Interviewer: Which surface does this antibody Fv cover on its target, the retrovirus-related Pol polyprotein from transposon RE1 of Vitis?

Designer: A largely helical patch and an adjoining loop, mixing hydrophobic, polar and acidic side chains. Every structure and outcome we discuss is computed, not measured.

Interviewer: The target sequence is: MMTQIMSYNTAHEIWESLRRSFTSASQAHIMELRLHLQTIRKGGLSMLDYMLRICNICDNLIAIGELVLEQDQIMAILGGLGPEYNPFVVTITSRAEPISVEELQSHLMVFE

The starting antibody is: VH: QVQLVQSGSELKKPGASVKVSCKASEYTFTDRPMNWVKQAPGQGFEWMGWILYRSGKKTYAQGFTGRFVFSLDTSVSTAYLQISSLKAEDTATYYCANRYETYLDYWGQGTTVTVSS VL: DVVMTQTPPSLPVNPGEPASISCRSSQSLLDSEGTNVLHWYLQKPGQSPQLLIYKASNRFSGVPDRFSGSGSGTDFTLKISWVEAEDVGVYFCSQNLLGRSTFGGGTKLEIK

Computed backbone of the complex, before any changes:
Amino acid sequence: MMTQIMSYNTAHEIWESLRRSFTSASQAHIMELRLHLQTIRKGGLSMLDYMLRICNICDNLIAIGELVLEQDQIMAILGGLGPEYNPFVVTITSRAEPISVEELQSHLMVFE
Amino acid sequence: QVQLVQSGSELKKPGASVKVSCKASEYTFTDRPMNWVKQAPGQGFEWMGWILYRSGKKTYAQGFTGRFVFSLDTSVSTAYLQISSLKAEDTATYYCANRYETYLDYWGQGTTVTVSS
Amino acid sequence: DVVMTQTPPSLPVNPGEPASISCRSSQSLLDSEGTNVLHWYLQKPGQSPQLLIYKASNRFSGVPDRFSGSGSGTDFTLKISWVEAEDVGVYFCSQNLLGRSTFGGGTKLEIK
Repeated sequence: MMTQIMSYNTAHEIWESLRRSFTSASQAHIMELRLHLQTIRKGGLSMLDYMLRICNICDNLIAIGELVLEQDQIMAILGGLGPEYNPFVVTITSRAEPISVEELQSHLMVFE
Repeated sequence: QVQLVQSGSELKKPGASVKVSCKASEYTFTDRPMNWVKQAPGQGFEWMGWILYRSGKKTYAQGFTGRFVFSLDTSVSTAYLQISSLKAEDTATYYCANRYETYLDYWGQGTTVTVSS
Repeated sequence: DVVMTQTPPSLPVNPGEPASISCRSSQSLLDSEGTNVLHWYLQKPGQSPQLLIYKASNRFSGVPDRFSGSGSGTDFTLKISWVEAEDVGVYFCSQNLLGRSTFGGGTKLEIK
């Protein structure tokens, strides 16, 4: 946070820079969380660990006032599973009624 | 509509504990923080923090990190505020309130805790 | 730790006259989307608070159109175009930037 300290004689400038960096860091943090949610991949994680990481990202967004719908969480989970899950993803996205996160998690835990 | 119903008012002695409950209607907002807000007699509001129903993740405001504990019973859609080692300055009405995005759209009716000798 | 300064602390008004309440924050309340994270609440005598205005200028459901909010950044105003007896109570502004709320000290609106 204080990486832009330049000199003591510019204490007002340091304060103003920190204030701008804090605002900019807040914007960057929201963007980082949104990007992380879009790009996270299961890879070598267990299914449970993968889903918990997504849940944590969503909780952090909700904590700072961002809107995160259950559908957004579902799409993030499905999007990072990988190509070996494509038949499952097609099945889930073809449902007549929306799946809940809880039900989706239950189905995914059976695969492993 | 969402309805938040809090437990009844309580009279306590200094040093005791109190646990205030806040039951949400059958429509639970699992993706919304449940906030707690203190209003001392004749004064404004102090935000105490929130708890996320989904995960139990908590945040406490400065000044409420010691004797104050938020908790949940998800089976009955109820949030709790526990205050230990009660002091006279804890005399207040305590509100639970749901947050949507950044604003508190639904408030409980309040629970008055009175701490006197 | 955003400080909210609300003026006046007491506002006696004749029925039918306009009222104006000011709220100033110690830092900008604009989020990364350009939205002012500033909200107004009314606590009528003996009642819990109710939301009036969210995000500086949006009336909550059921709020009469004689209530309006304006302002941006650090300076905000709640206006009542004409005061009615039912408007008596204490008005609070609040911010919730990054998930942590602070409240103004309140303005007690009274009928003269």

HC and LC mark its heavy and light chains, each numbered sequentially. Residues without a chain label belong to the target.

We begin with HC T30K, HC D31N and HC E101Q. HC T30 has no lasting contact, HC D31 grazes I62 and V68, and HC E101 grazes G65 and L67. Would the variant bind better or worse than the start?

Designer: Better, by prediction, so it becomes the current lead. HC K30 forms salt bridges with E70 and E102, while HC N31 rests against I62 and hydrogen-bonds to the V68 backbone. HC Q101 stays peripheral. HC R54 loses its bridge to D59, and HC T102 leaves G65. Adding a positive charge and removing two negative ones probably suits this acidic surface, though no single mutation can take the credit.

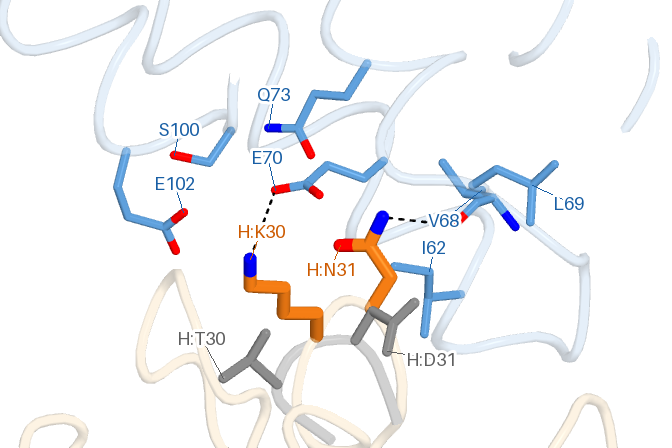
HC D31N and HC T30K near I62, V68, E70 and E102, with old side chains gray, new ones orange and target residues blue. In every panel, a dashed line is a polar contact in that particular model; the text follows the consensus of the predictions, so the two can differ.

Interviewer: Next come HC K57N, HC R99M and LC S32Q. HC K57 lies against D59 and hydrogen-bonds to N60, HC R99 bonds to the backbone of I62 and A63, and LC S32 touches Q27. True or false: this variant would outperform the current lead.

Designer: False, it is predicted to underperform badly. No reliable binding pose emerges, so new contacts are unknown. Methionine cannot donate arginine's side-chain hydrogen bonds, and asparagine has less reach than lysine, so both may contribute.

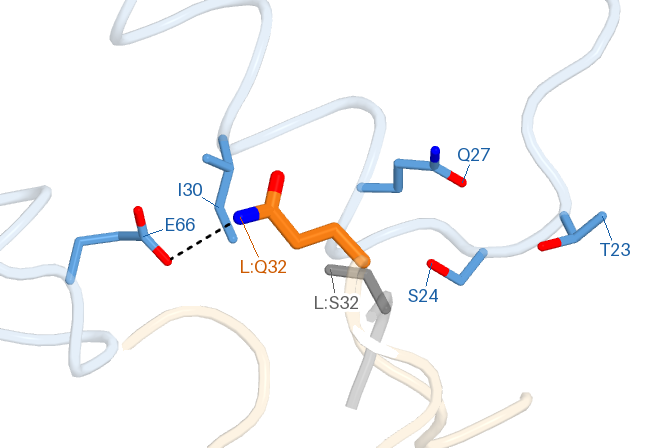
LC S32Q with T23, Q27, I30 and E66.

Interviewer: Take HC W50L, HC Y100R and LC D31R. HC W50 sits on A63 and HC Y100 on L67, while LC D31 has no regular partner. Could these cost the binder some grip?

Designer: Yes, the predicted grip loosens. In a shifted pose, LC R31 bridges to E66 and bonds to the I64 backbone, and some packing appears elsewhere. But HC L50 only skims A63, HC R100 leaves L67, HC K30 loses E70 and HC R54 loses Q73. The new contacts apparently cannot repay these losses, which include two aromatic rings covering hydrophobic residues.

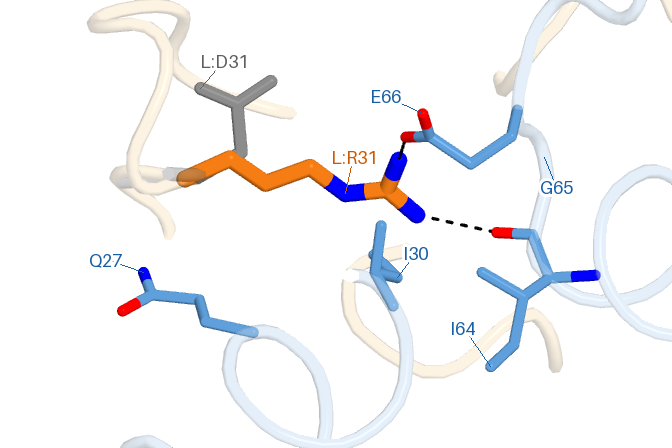
LC D31R near I64 and E66, with the old binder laid onto the new pose.

Interviewer: Now HC L52G and LC S28L. HC L52 nestles against D59 and I62, and LC S28 makes no consistent contact. Would binding be better or worse?

Designer: Far worse in the prediction, with no dependable pose. Glycine removes the side chain that covers I62, a likelier cause than the light-chain mutation, although the two are not separated.

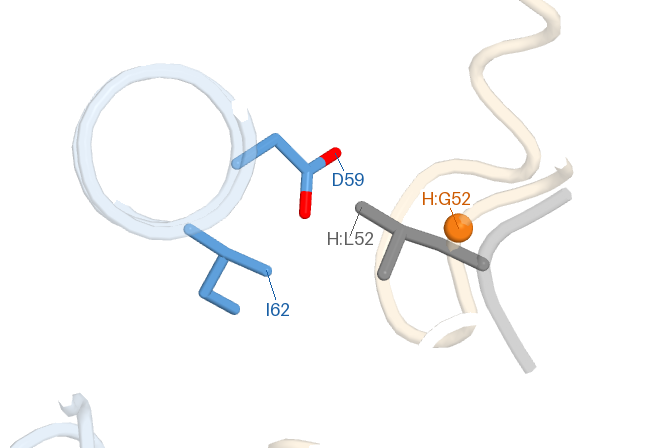
HC L52G beside D59 and I62, with the variant laid onto the earlier pose.

Interviewer: What about HC K30N with HC R54W? Both old residues bridge to E70 and E102. HC R54 also hydrogen-bonds to Q73 and leans on V101 and E102. True or false: the variant would bind better.

Designer: False, it is expected to bind less well. HC N30 just brushes I62 and E70, and HC W54 lies against Q73. HC Y53 gains a hydrogen bond to E102, but that probably cannot replace two positive charges facing the glutamates.

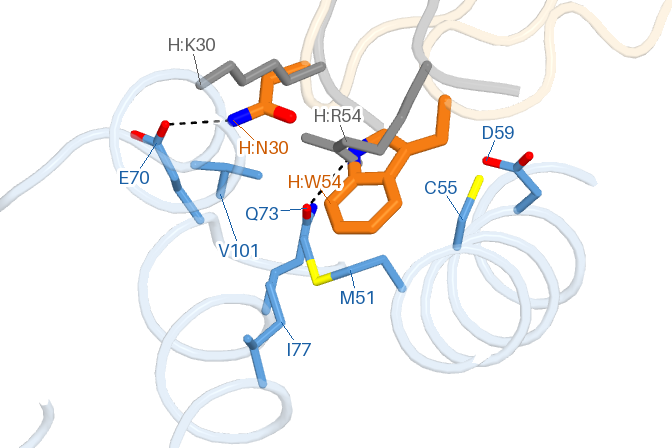
HC R54W and HC K30N near D59, E70, Q73 and V101, with the old binder laid onto the new pose.

Interviewer: This round has LC E33K and LC L98V. LC E33 sits near the like-charged E66, and LC L98 touches F22. Could the pair weaken the grip?

Designer: No, the modelled grip tightens, and both enter the current lead. LC K33 forms a salt bridge with E66, while LC V98 has no stable contact. Turning repulsion into attraction is the likely gain.

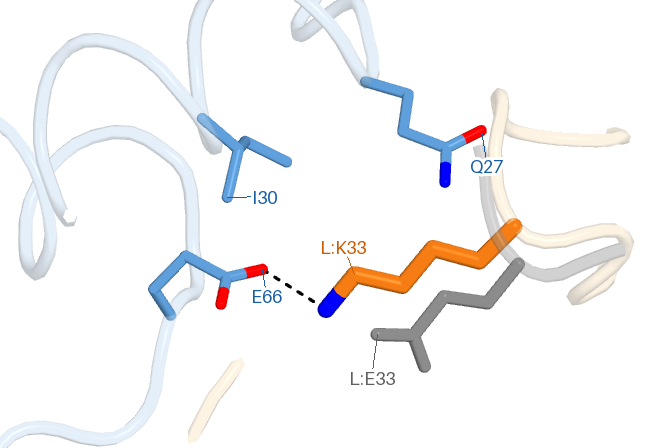
LC E33K with Q27, I30 and E66.

Interviewer: Then HC L52K and HC Y100S, where the leucine covers D59 and I62 and the tyrosine covers L67. Better or worse than the current lead?

Designer: Much worse, as computed, and without a trustworthy pose. Lysine might seem a match for D59, but it also puts a charge beside I62, and serine offers L67 little surface. Lost hydrophobic packing is a plausible explanation.

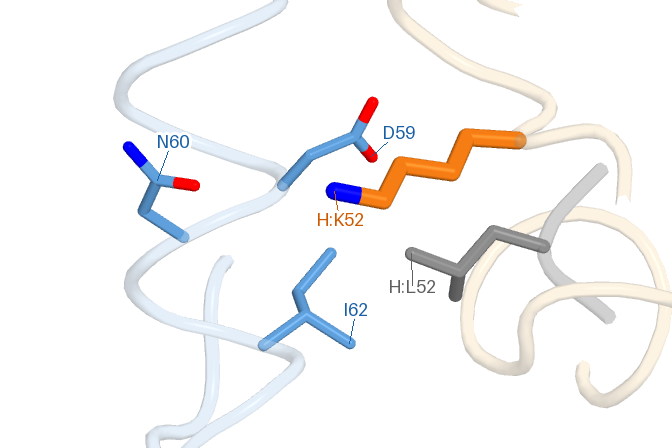
HC L52K with D59, N60 and I62.

Interviewer: Consider HC R54K, HC Y100K and LC S32I. HC R54 bridges to E70 and E102 and touches V101, HC Y100 meets L67, and LC S32 meets S26 and Q27. True or false: these would outperform the current lead.

Designer: False, predicted binding falls. HC K54 scarcely reaches E102, HC K100 has no lasting contact, and LC I32 keeps only Q27. Charge alone may not suffice at HC 54, where arginine offers more reach and more hydrogen-bond donors, though the lost ring could matter too.

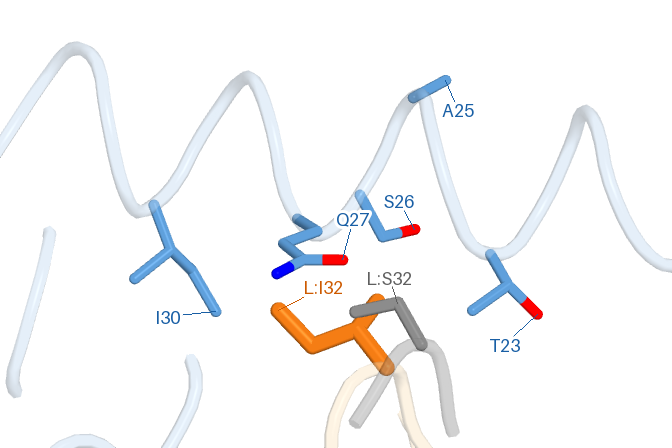
LC S32I with A25, S26 and Q27.

Interviewer: Now HC N31H, HC S55T and HC Y100F. HC N31 touches I62 and bonds to the V68 backbone, HC S55 bonds to D59, and HC Y100 rests on L67. Could these cost some grip?

Designer: Yes, a great deal, the prediction says. HC T55 keeps the D59 bond and HC F100 keeps L67, but HC H31 loses the backbone bond and hardly meets I62. HC K30 and HC R54 both lose E70, though the arginine gains D59. The bulkier histidine may fit poorly where asparagine sits.

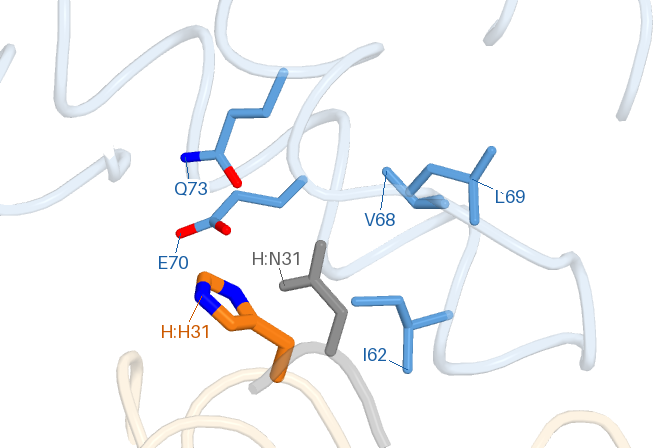
HC N31H with I62, V68, E70 and Q73.

Interviewer: HC L52Y, HC R54M and HC S55H all fall in CDR-H2. The leucine contacts D59 and I62, the arginine E70, V101 and E102, and the serine D59. Would this bind better or worse?

Designer: It is predicted to be far worse. HC Y52 keeps both partners, HC M54 meets C55, and HC H55 meets C55 and the target's own L52. HC N31 trades I62 for L67, and LC S32 gains a bond to Q27. These seem poor substitutes for the salt bridges and the D59 hydrogen bond.

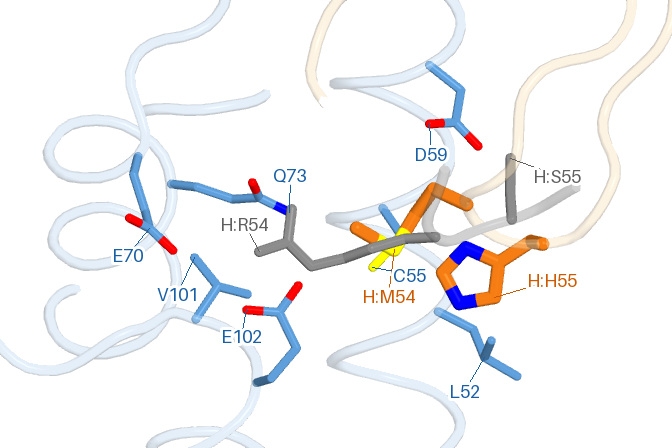
HC R54M and HC S55H with the target's L52, C55, D59, E70 and E102.

Interviewer: Next are HC M34S, HC Y100F and LC K33E. HC M34 has no regular target contact, HC Y100 touches L67, and LC K33 bridges to E66. True or false: the variant would come out ahead.

Designer: False, its computed binding is weaker. HC S34 stays off the target and HC F100 holds L67, while LC E33 again faces a like charge. That supports the value of the E66 bridge, although replacing the usually buried methionine could also unsettle CDR-H1.

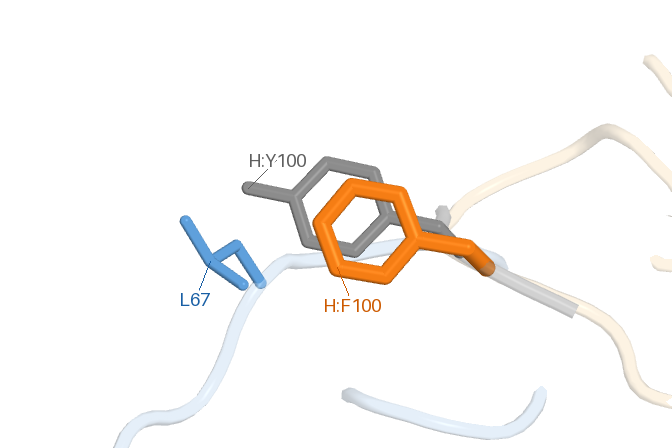
HC Y100F beside L67.

Interviewer: And HC L52H, LC S32A and LC K33M? The leucine lies on D59 and I62, the serine on S26 and Q27, and the lysine pairs with E66. Could the grip suffer?

Designer: Yes, the predicted grip loosens sharply, leaving no credible pose. Methionine cannot form the salt bridge, and histidine is a more polar neighbour for I62, so several losses may add up.

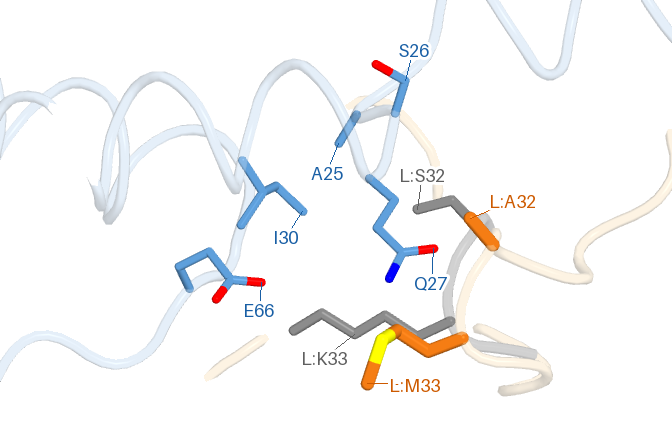
LC S32A and LC K33M near S26, Q27 and E66, with the variant laid onto the earlier pose.

Interviewer: Take HC L52R and LC V98H. The leucine covers D59 and I62, while the valine has no settled partner. Better or worse?

Designer: Far worse by prediction, again with no reliable pose. Every variant replacing HC L52 fares badly, always alongside other mutations, which suggests that leucine's size and hydrophobicity suit this spot.

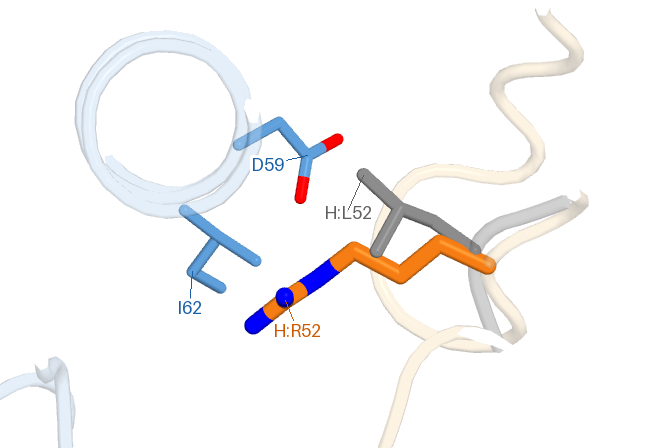
HC L52R beside D59 and I62, with the variant laid onto the earlier pose.

Interviewer: Now HC P33T, HC Y100F and LC V98E. HC P33 touches I62, HC Y100 touches L67, and LC V98 remains unengaged. True or false: this would outperform the current lead.

Designer: True, it is predicted to, and all three carry forward. The pose shifts: HC T33 leaves I62, HC F100 keeps L67, and LC E98 meets S26. HC N31 adds L67, HC R54 exchanges E70 and V101 for D59 and I62, and HC K30 loses E102. These trades don't clearly explain the gain. HC Y100F also appears in losing variants, so it may simply be tolerated.

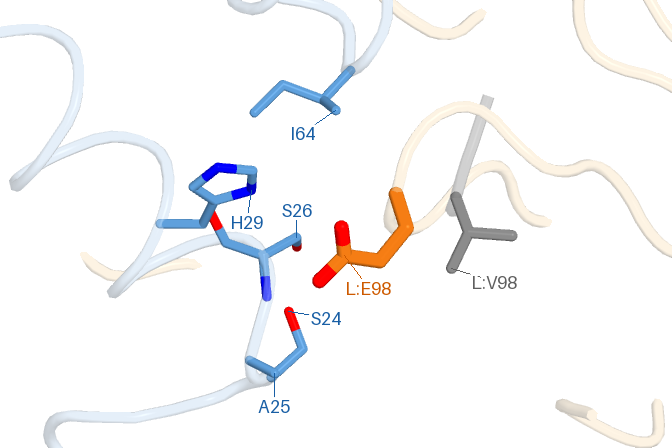
LC V98E with S26, H29 and I64.

Interviewer: What of HC K57T and LC E98K? The lysine hydrogen-bonds to N60, and the glutamate rests on S26. Could these cost some grip?

Designer: Yes, the modelled grip loosens greatly. HC T57 merely grazes D59, and LC K98 grazes F22. HC K30 regains E102, but HC N31 loses L67 and HC R54 moves from I62 to C55. Losing the N60 bond, reversing the charge at LC 98, or both may be responsible.

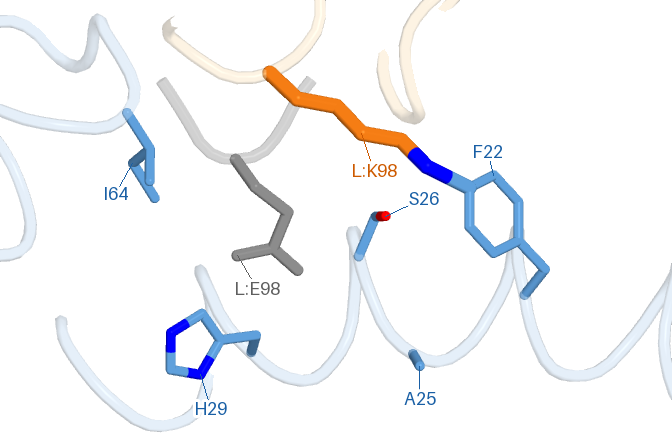
LC E98K with F22, S26 and H29.

Interviewer: Which design is best overall?

Designer: The one carrying HC T30K, HC D31N, HC P33T, HC Y100F, HC E101Q, LC E33K and LC L98E. It is predicted to bind far better than the start, with moderate confidence in its interface. Its sequence is: VH: QVQLVQSGSELKKPGASVKVSCKASEYTFKNRTMNWVKQAPGQGFEWMGWILYRSGKKTYAQGFTGRFVFSLDTSVSTAYLQISSLKAEDTATYYCANRFQTYLDYWGQGTTVTVSS VL: DVVMTQTPPSLPVNPGEPASISCRSSQSLLDSKGTNVLHWYLQKPGQSPQLLIYKASNRFSGVPDRFSGSGSGTDFTLKISWVEAEDVGVYFCSQNLEGRSTFGGGTKLEIK

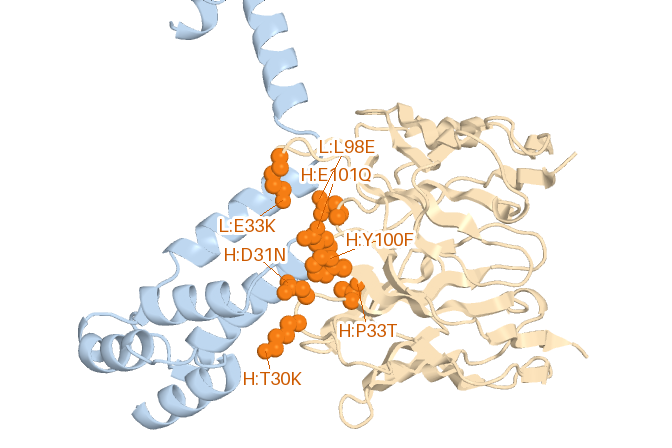
The final complex, with the target pale blue, the binder pale orange and side chains that differ from the start as orange spheres.

Interviewer: So what does this target want from a binder?

Designer: The predictions favor a covered hydrophobic centre ringed by positive charges. Leucine at HC 52 covers I62, tryptophan at HC 50 covers A63, and an aromatic ring at HC 100 covers L67. Around them, HC K30 pairs with E70, LC K33 with E66, and HC R54 with D59 or the nearby glutamates, depending on the pose.

They also favor hydrogen bonds from HC N31 and HC R99 to the target's backbone, from HC S55 to D59, and from HC K57 to N60, with LC E98 lying against S26. Because the mutations come in groups, each preference is an inference. Still, the predictions argue against replacing HC L52, giving up those rings or hydrogen bonds, trading salt bridges for bulk, or placing an acid opposite E66.